Target, a Neisseriaceae [ribosomal protein bS18]-alanine N-acetyltransferase: MKTNRLAQPNDLADLQRIDTQSNPSAWTAAHFEAACTSPHDTVLVLQQQQHIVAFIVWQTVCDEMELHLIATDTAYRQQGCASALIEHMLHVAHQQNIARIFLEVRQSNHAAQQLYAKHGFVHIATRKNYYSNGENAWIMERLC

Starting minibinder, 70 residues: SLEELLKRLVRELREAIYELARERGVDKPDDLDVVRAAQERVKERNPDADPEALEEVFEAAKERAERRPR

Here is the predicted structure of the unmutated complex.
Amino acid sequence: MKTNRLAQPNDLADLQRIDTQSNPSAWTAAHFEAACTSPHDTVLVLQQQQHIVAFIVWQTVCDEMELHLIATDTAYRQQGCASALIEHMLHVAHQQNIARIFLEVRQSNHAAQQLYAKHGFVHIATRKNYYSNGENAWIMERLC
Amino acid sequence: SLEELLKRLVRELREAIYELARERGVDKPDDLDVVRAAQERVKERNPDADPEALEEVFEAAKERAERRPR
Repeated sequence: MKTNRLAQPNDLADLQRIDTQSNPSAWTAAHFEAACTSPHDTVLVLQQQQHIVAFIVWQTVCDEMELHLIATDTAYRQQGCASALIEHMLHVAHQQNIARIFLEVRQSNHAAQQLYAKHGFVHIATRKNYYSNGENAWIMERLC
Repeated sequence: SLEELLKRLVRELREAIYELARERGVDKPDDLDVVRAAQERVKERNPDADPEALEEVFEAAKERAERRPR
């Protein structure tokens, strides 16, 4: 059974391990530490037994949210981990009367785009050459 | 009200970031230099805004810019 909880300082190494598995622009330890201490950020981990298997980071300012990072341990993919984390973020958004949520996703990341579309995100713009390899980003928005 | 001000500032800052990105022909609207220029534009357009409200909105944007994927 998988459960979620806020990240704690001793989770940082696991967050970095998971992030570097799939993220060409992986966050540093300093980025994760800042996210865990900022009043604007939420870092939520999904845990199975004693193991962190996925995490999500979002920022909240007033009535808007931005999804900054989401990653699932490659050993635990295709088990609904990312969807569970997004559903929790949406639940929090509802409780906080959030009006809209934004995110950016690589144009080539079709799996993530489909995941976000399943959760009501809509492609609203494309940012050319957004990523370091020259790849475009889709900007997606969910109205709440 | 403070809540209405914060909502406006958040939207104005997001728009200013994209405006400056377009003006500069940029690939990276959330570059820290772009974000700083957008913050100045929002301050200029809101001279009577509560400094604490400006700082809260600006700090969140700075935090995101520092973590933006490269």

The site includes an acidic patch (target D63, E64 and E66) and loops bearing rings (target W27, H40 and Y130). The binder's first helix faces the acidic patch, while its third helix and tail run from target H40 toward W27 and Y130. Below, residues belong to the binder unless assigned to the target. All structures and binding effects come from computer models, not measurements.

## Candidate 1

Q: What does D27N/R64E do to the starting design?

A: It brings a large predicted loss. Loop residue D27 originally hydrogen-bonds to target N129, and R64 in helix 3 forms salt bridges with target E66 and E104. The candidate cannot be placed reliably. Charge repulsion at position 64 is plausible, but neither substitution is tested alone.

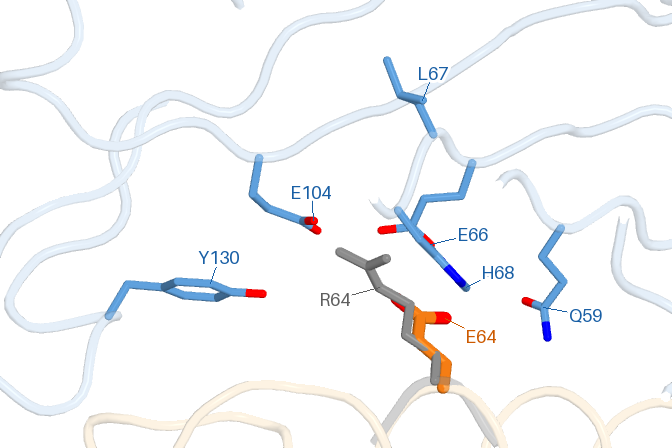
R64E near target E66 and E104, with the old side chain gray, the new one orange and target residues blue. These views use one predicted model apiece and draw its polar contacts as dashes; only those that persist from model to model count as bonds in the text.

## Candidate 2

Q: How does A60Q/R64S fare?

A: The calculation strongly disfavors it and finds no dependable binding arrangement. In the parent sequence, still the starting design, A60 lies against target H40 and V61. Glutamine may crowd that spot, and serine cannot replace R64's salt bridges; either could be responsible.

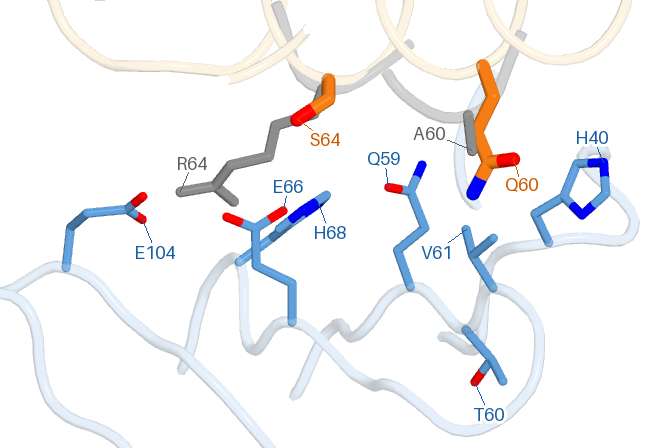
A60Q/R64S with target H40, V61, E66 and E104.

## Candidate 3

Q: What follows from R68P in the tail?

A: This candidate is predicted to bind better and becomes the parent sequence. Arginine only grazes target Y130, whereas proline nestles against target S25, W27 and H31, with a backbone hydrogen bond to that tryptophan. Its ring probably both fits this surface and stiffens the tail.

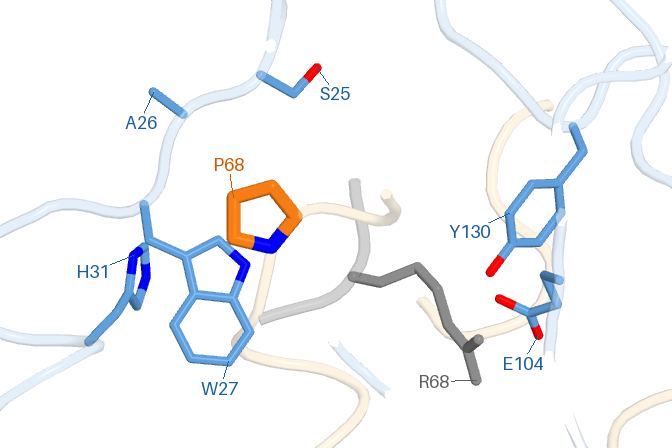
R68P with target S25, W27, H31 and Y130.

## Candidate 4

Q: How does K28E/P68H compare?

A: It is expected to be a much weaker binder, and its placement is too uncertain to assign contacts. Loop residue K28 only skims target N129 and Y130 beforehand, so losing proline's fit is a tempting explanation, though the charge reversal may contribute.

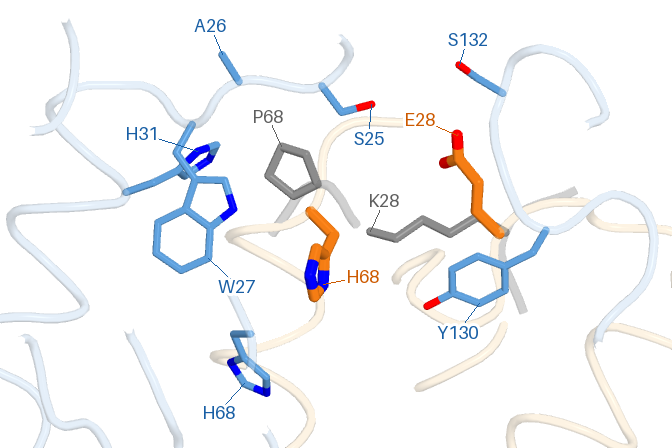
K28E/P68H with target W27, H31 and Y130.

## Candidate 5

Q: What happens with A60P in helix 3?

A: The result is a predicted gain, and the substitution is kept. Proline preserves alanine's contacts with target H40 and V61 and its backbone hydrogen bond to target Q59, and now also rests against that glutamine. The fuller fit may outweigh proline's usual cost in a helix.

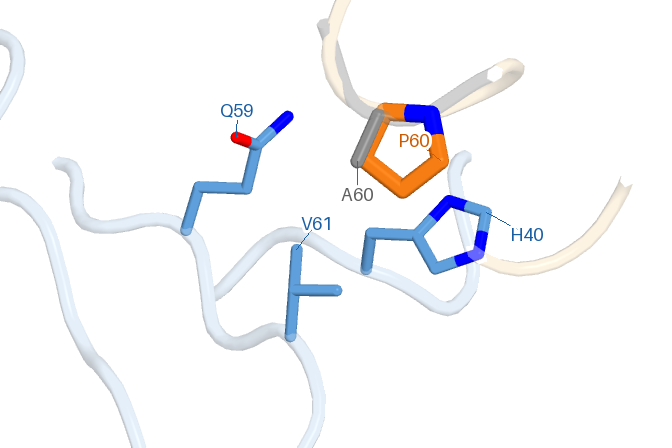
A60P with target H40, Q59 and V61.

## Candidate 6

Q: What is the effect of L6V in helix 1?

A: It is predicted to bind worse. Valine sits against target C62, which leucine scarcely reaches in the parent sequence, but V10 and R11 lose contacts with target E64. The added contact seemingly fails to repay those losses.

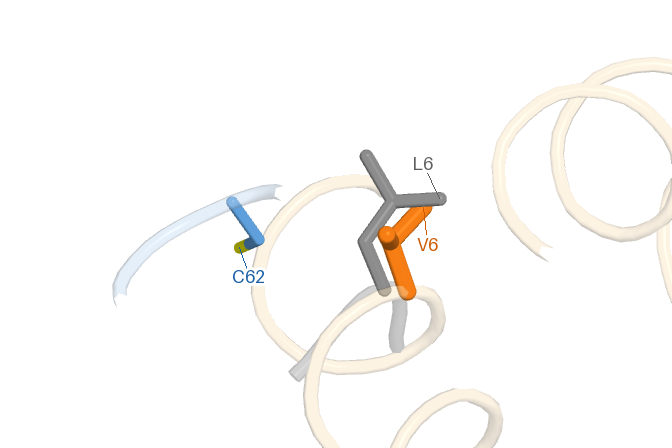
L6V beside target C62.

## Candidate 7

Q: How is R22D/R70Q judged?

A: The calculation favors it, and both substitutions carry forward. At the tail's end, Q70 gives up arginine's packing against target L67, H68 and L69, retains a hydrogen bond to the target E104 backbone and adds one to target Y116. Position 22 in helix 1 has no lasting contact either way, yet its charge could matter, so the credit stays with the pair.

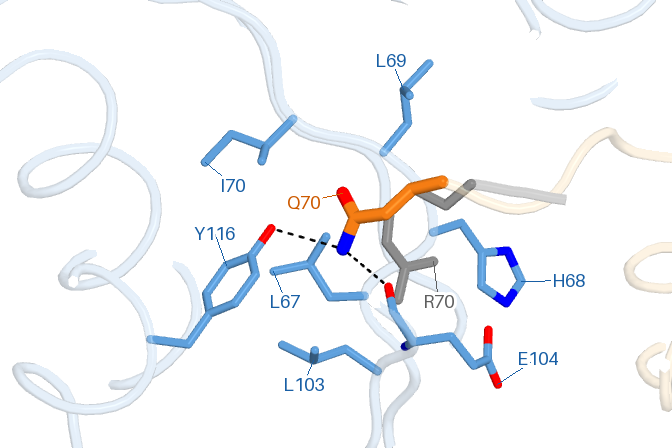
R70Q with target L69, E104 and Y116.

## Candidate 8

Q: What does V10Q do in helix 1?

A: It is predicted to stabilize the complex and joins the parent sequence. Valine simply leans on target E64; glutamine also hydrogen-bonds to it and reaches target V61. An amide likely suits this acidic neighbor better. Elsewhere, K28 gains a backbone hydrogen bond with target Y130.

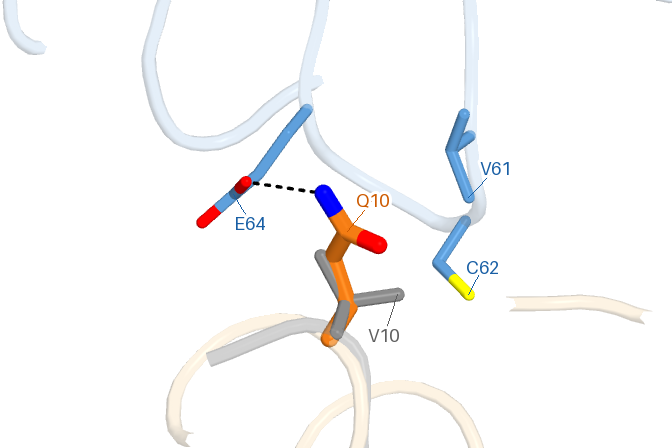
V10Q with target V61 and E64.

## Candidate 9

Q: How does R14N, a helical turn along, perform?

A: A large predicted loss results. R14 forms salt bridges with target E64 and E66 and lies against target F102, while asparagine hardly reaches target E64. It apparently lacks the necessary length and charge.

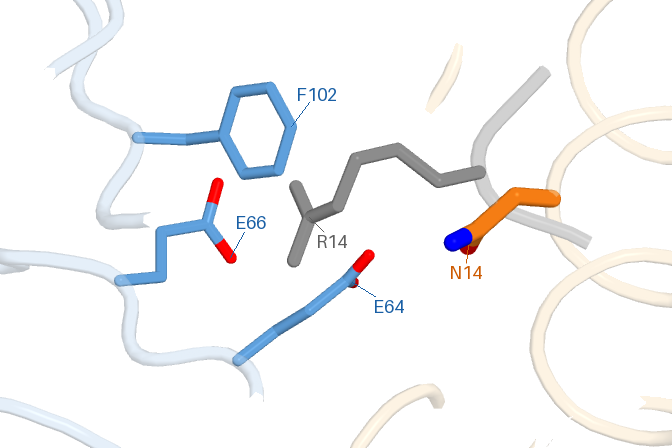
R14N with target E64, E66 and F102.

## Candidate 10

Q: What about R14L?

A: This candidate is predicted to bind far worse. Leucine keeps neither the salt bridges nor the contact with target F102, and Q10 loses its hydrogen bond to target E64. A hydrophobic side chain seems a poor partner for the acidic patch.

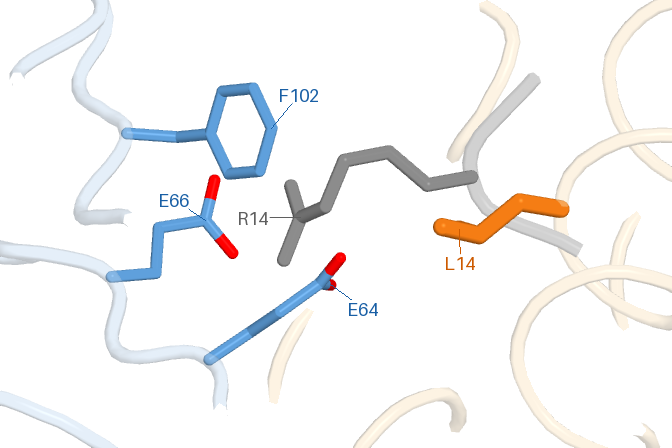
R14L with target E64, E66 and F102.

## Candidate 11

Q: Where does Q10F lead?

A: It is expected to give a weaker binder. Phenylalanine still touches target V61 and E64 but cannot supply the hydrogen bond, and R14 loses its salt bridge to target E66. Bulk appears less useful here than polar pairing.

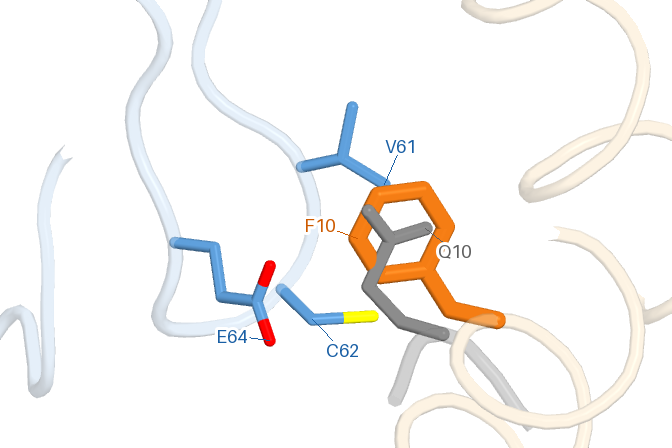
Q10F with target V61, C62 and E64.

## Candidate 12

Q: What does P68A change?

A: It is predicted to destabilize the complex greatly. Proline's contacts with target S25, W27 and H31 vanish, and alanine holds none of its own. This single substitution points to the ring's shape or rigidity as important.

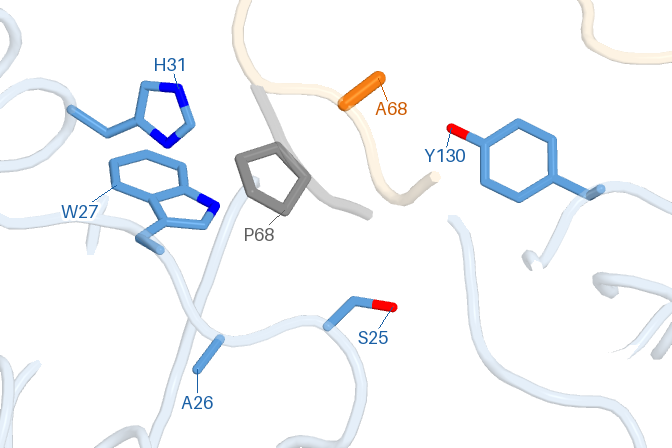
P68A with target S25, W27 and H31.

## Candidate 13

Q: How does P60L turn out?

A: The calculation disfavors it. Leucine still meets target H40 and V61 but loses both packing and the backbone hydrogen bond with target Q59. E63 also loses hydrogen bonds to target S38 and H40, suggesting that the larger side chain shifts helix 3.

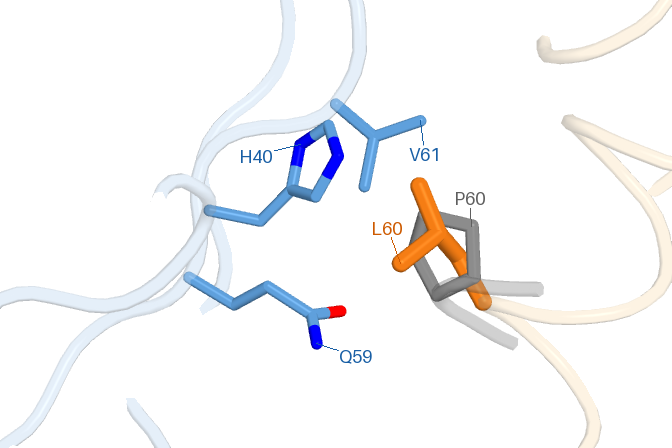
P60L with target H40, Q59 and V61.

## Candidate 14

Q: What comes of V26T in the loop after helix 1?

A: Predicted binding is essentially unchanged, and V26 stays. Both side chains merely brush the target stretch from R127 to Y130, so the added hydroxyl probably has little to engage.

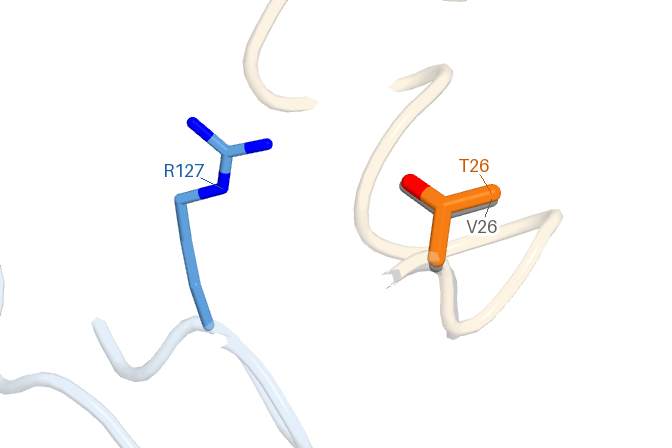
V26T beside target R127.

## Candidate 15

Q: How does K7L in helix 1 fare?

A: It is expected to be a far weaker binder. Both residues rest against target D63, so local contacts do not explain the size of the drop. Removing a positive charge near that aspartate may matter, as may the loss of D31's salt bridge to target R127.

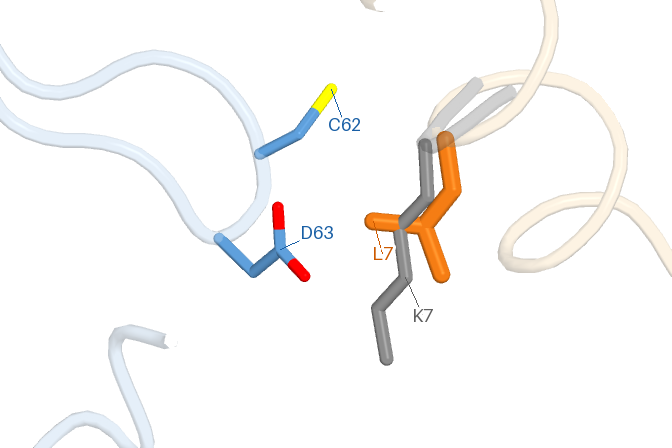
K7L with target C62 and D63.

## Candidate 16

Q: What is the verdict on R14K/D31E?

A: It is predicted to bind about equally well and is not adopted. K14 retains the salt bridge to target E66 and the contact with target F102, while R11 takes over pairing with target E64. In helix 2, E31 pairs with target R127 as D31 does. Conserving both charges probably preserves the interface.

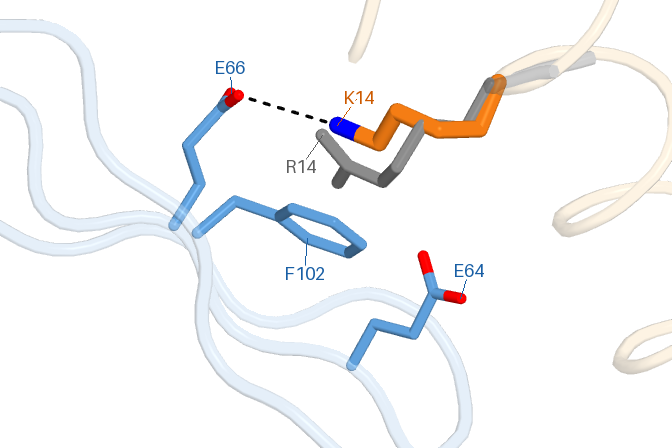
R14K with target E64, E66 and F102.

## Candidate 17

Q: What does P68S bring?

A: The calculation strongly disfavors it. Serine makes no persistent contact where proline meets target S25, W27 and H31. As with alanine, a small residue with a freer backbone seems unable to hold the tail in place.

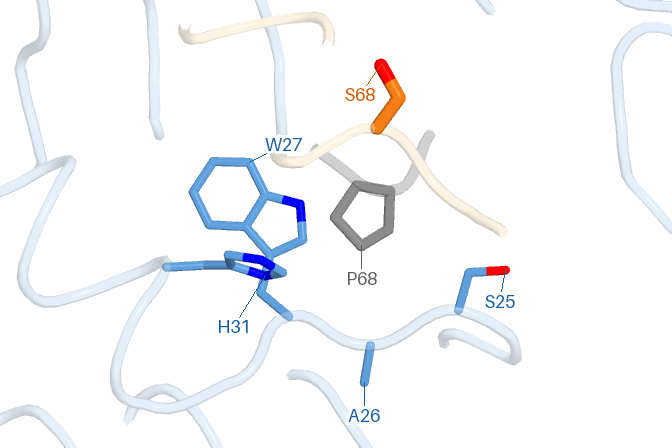
P68S with target S25, W27 and H31.

## Candidate 18

Q: How does R14M/E63L compare?

A: It gives a predicted loss. M14 forfeits arginine's salt bridges and settles on no target residue, while L63 in helix 3 trades hydrogen bonds to target S38 and H40 for glancing contacts. Both remove polar interactions, and their effects cannot be separated.

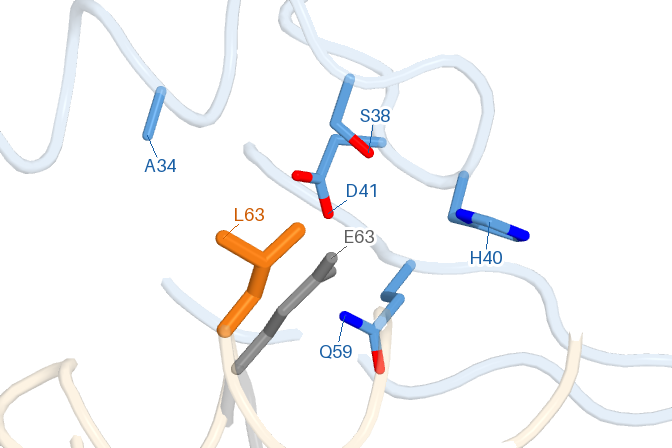
E63L with target S38, H40 and D41.

## The resulting design

The best design is candidate 8, which carries V10Q/R22D/A60P/R68P/R70Q. It is predicted to bind far better than the start, with a confidently modelled interface.

Its sequence: SLEELLKRLQRELREAIYELADERGVDKPDDLDVVRAAQERVKERNPDADPEALEEVFEPAKERAERPPQ

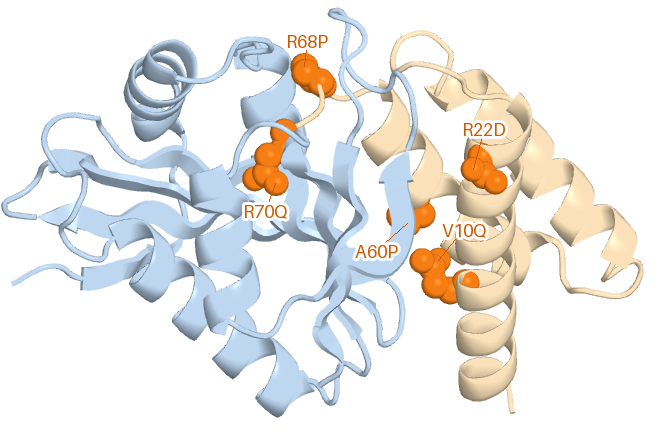
The whole final complex, with the target pale blue, the binder pale orange and side chains that differ from the start as orange spheres.

## What this target wants

Along helix 1, the predictions favor polar and positive partners for target D63, E64 and E66: lysine at 7, a hydrogen-bonding glutamine at 10 and a long cation at 14, where lysine appears tolerable alongside D31E. In helix 3, they favor compact proline at 60 against target H40, Q59 and V61. E63 and R64 supply hydrogen bonds and a salt bridge, although each is changed only in a pair.

In the tail, the predictions favor proline at 68 against target S25, W27 and H31. Glutamine at 70 reaches target Y116, though its benefit is seen only together with R22D. The calculations argue against neutral residues at 14, leucine at 7 or 60, valine at 6, phenylalanine at 10 and every tested alternative to proline at 68.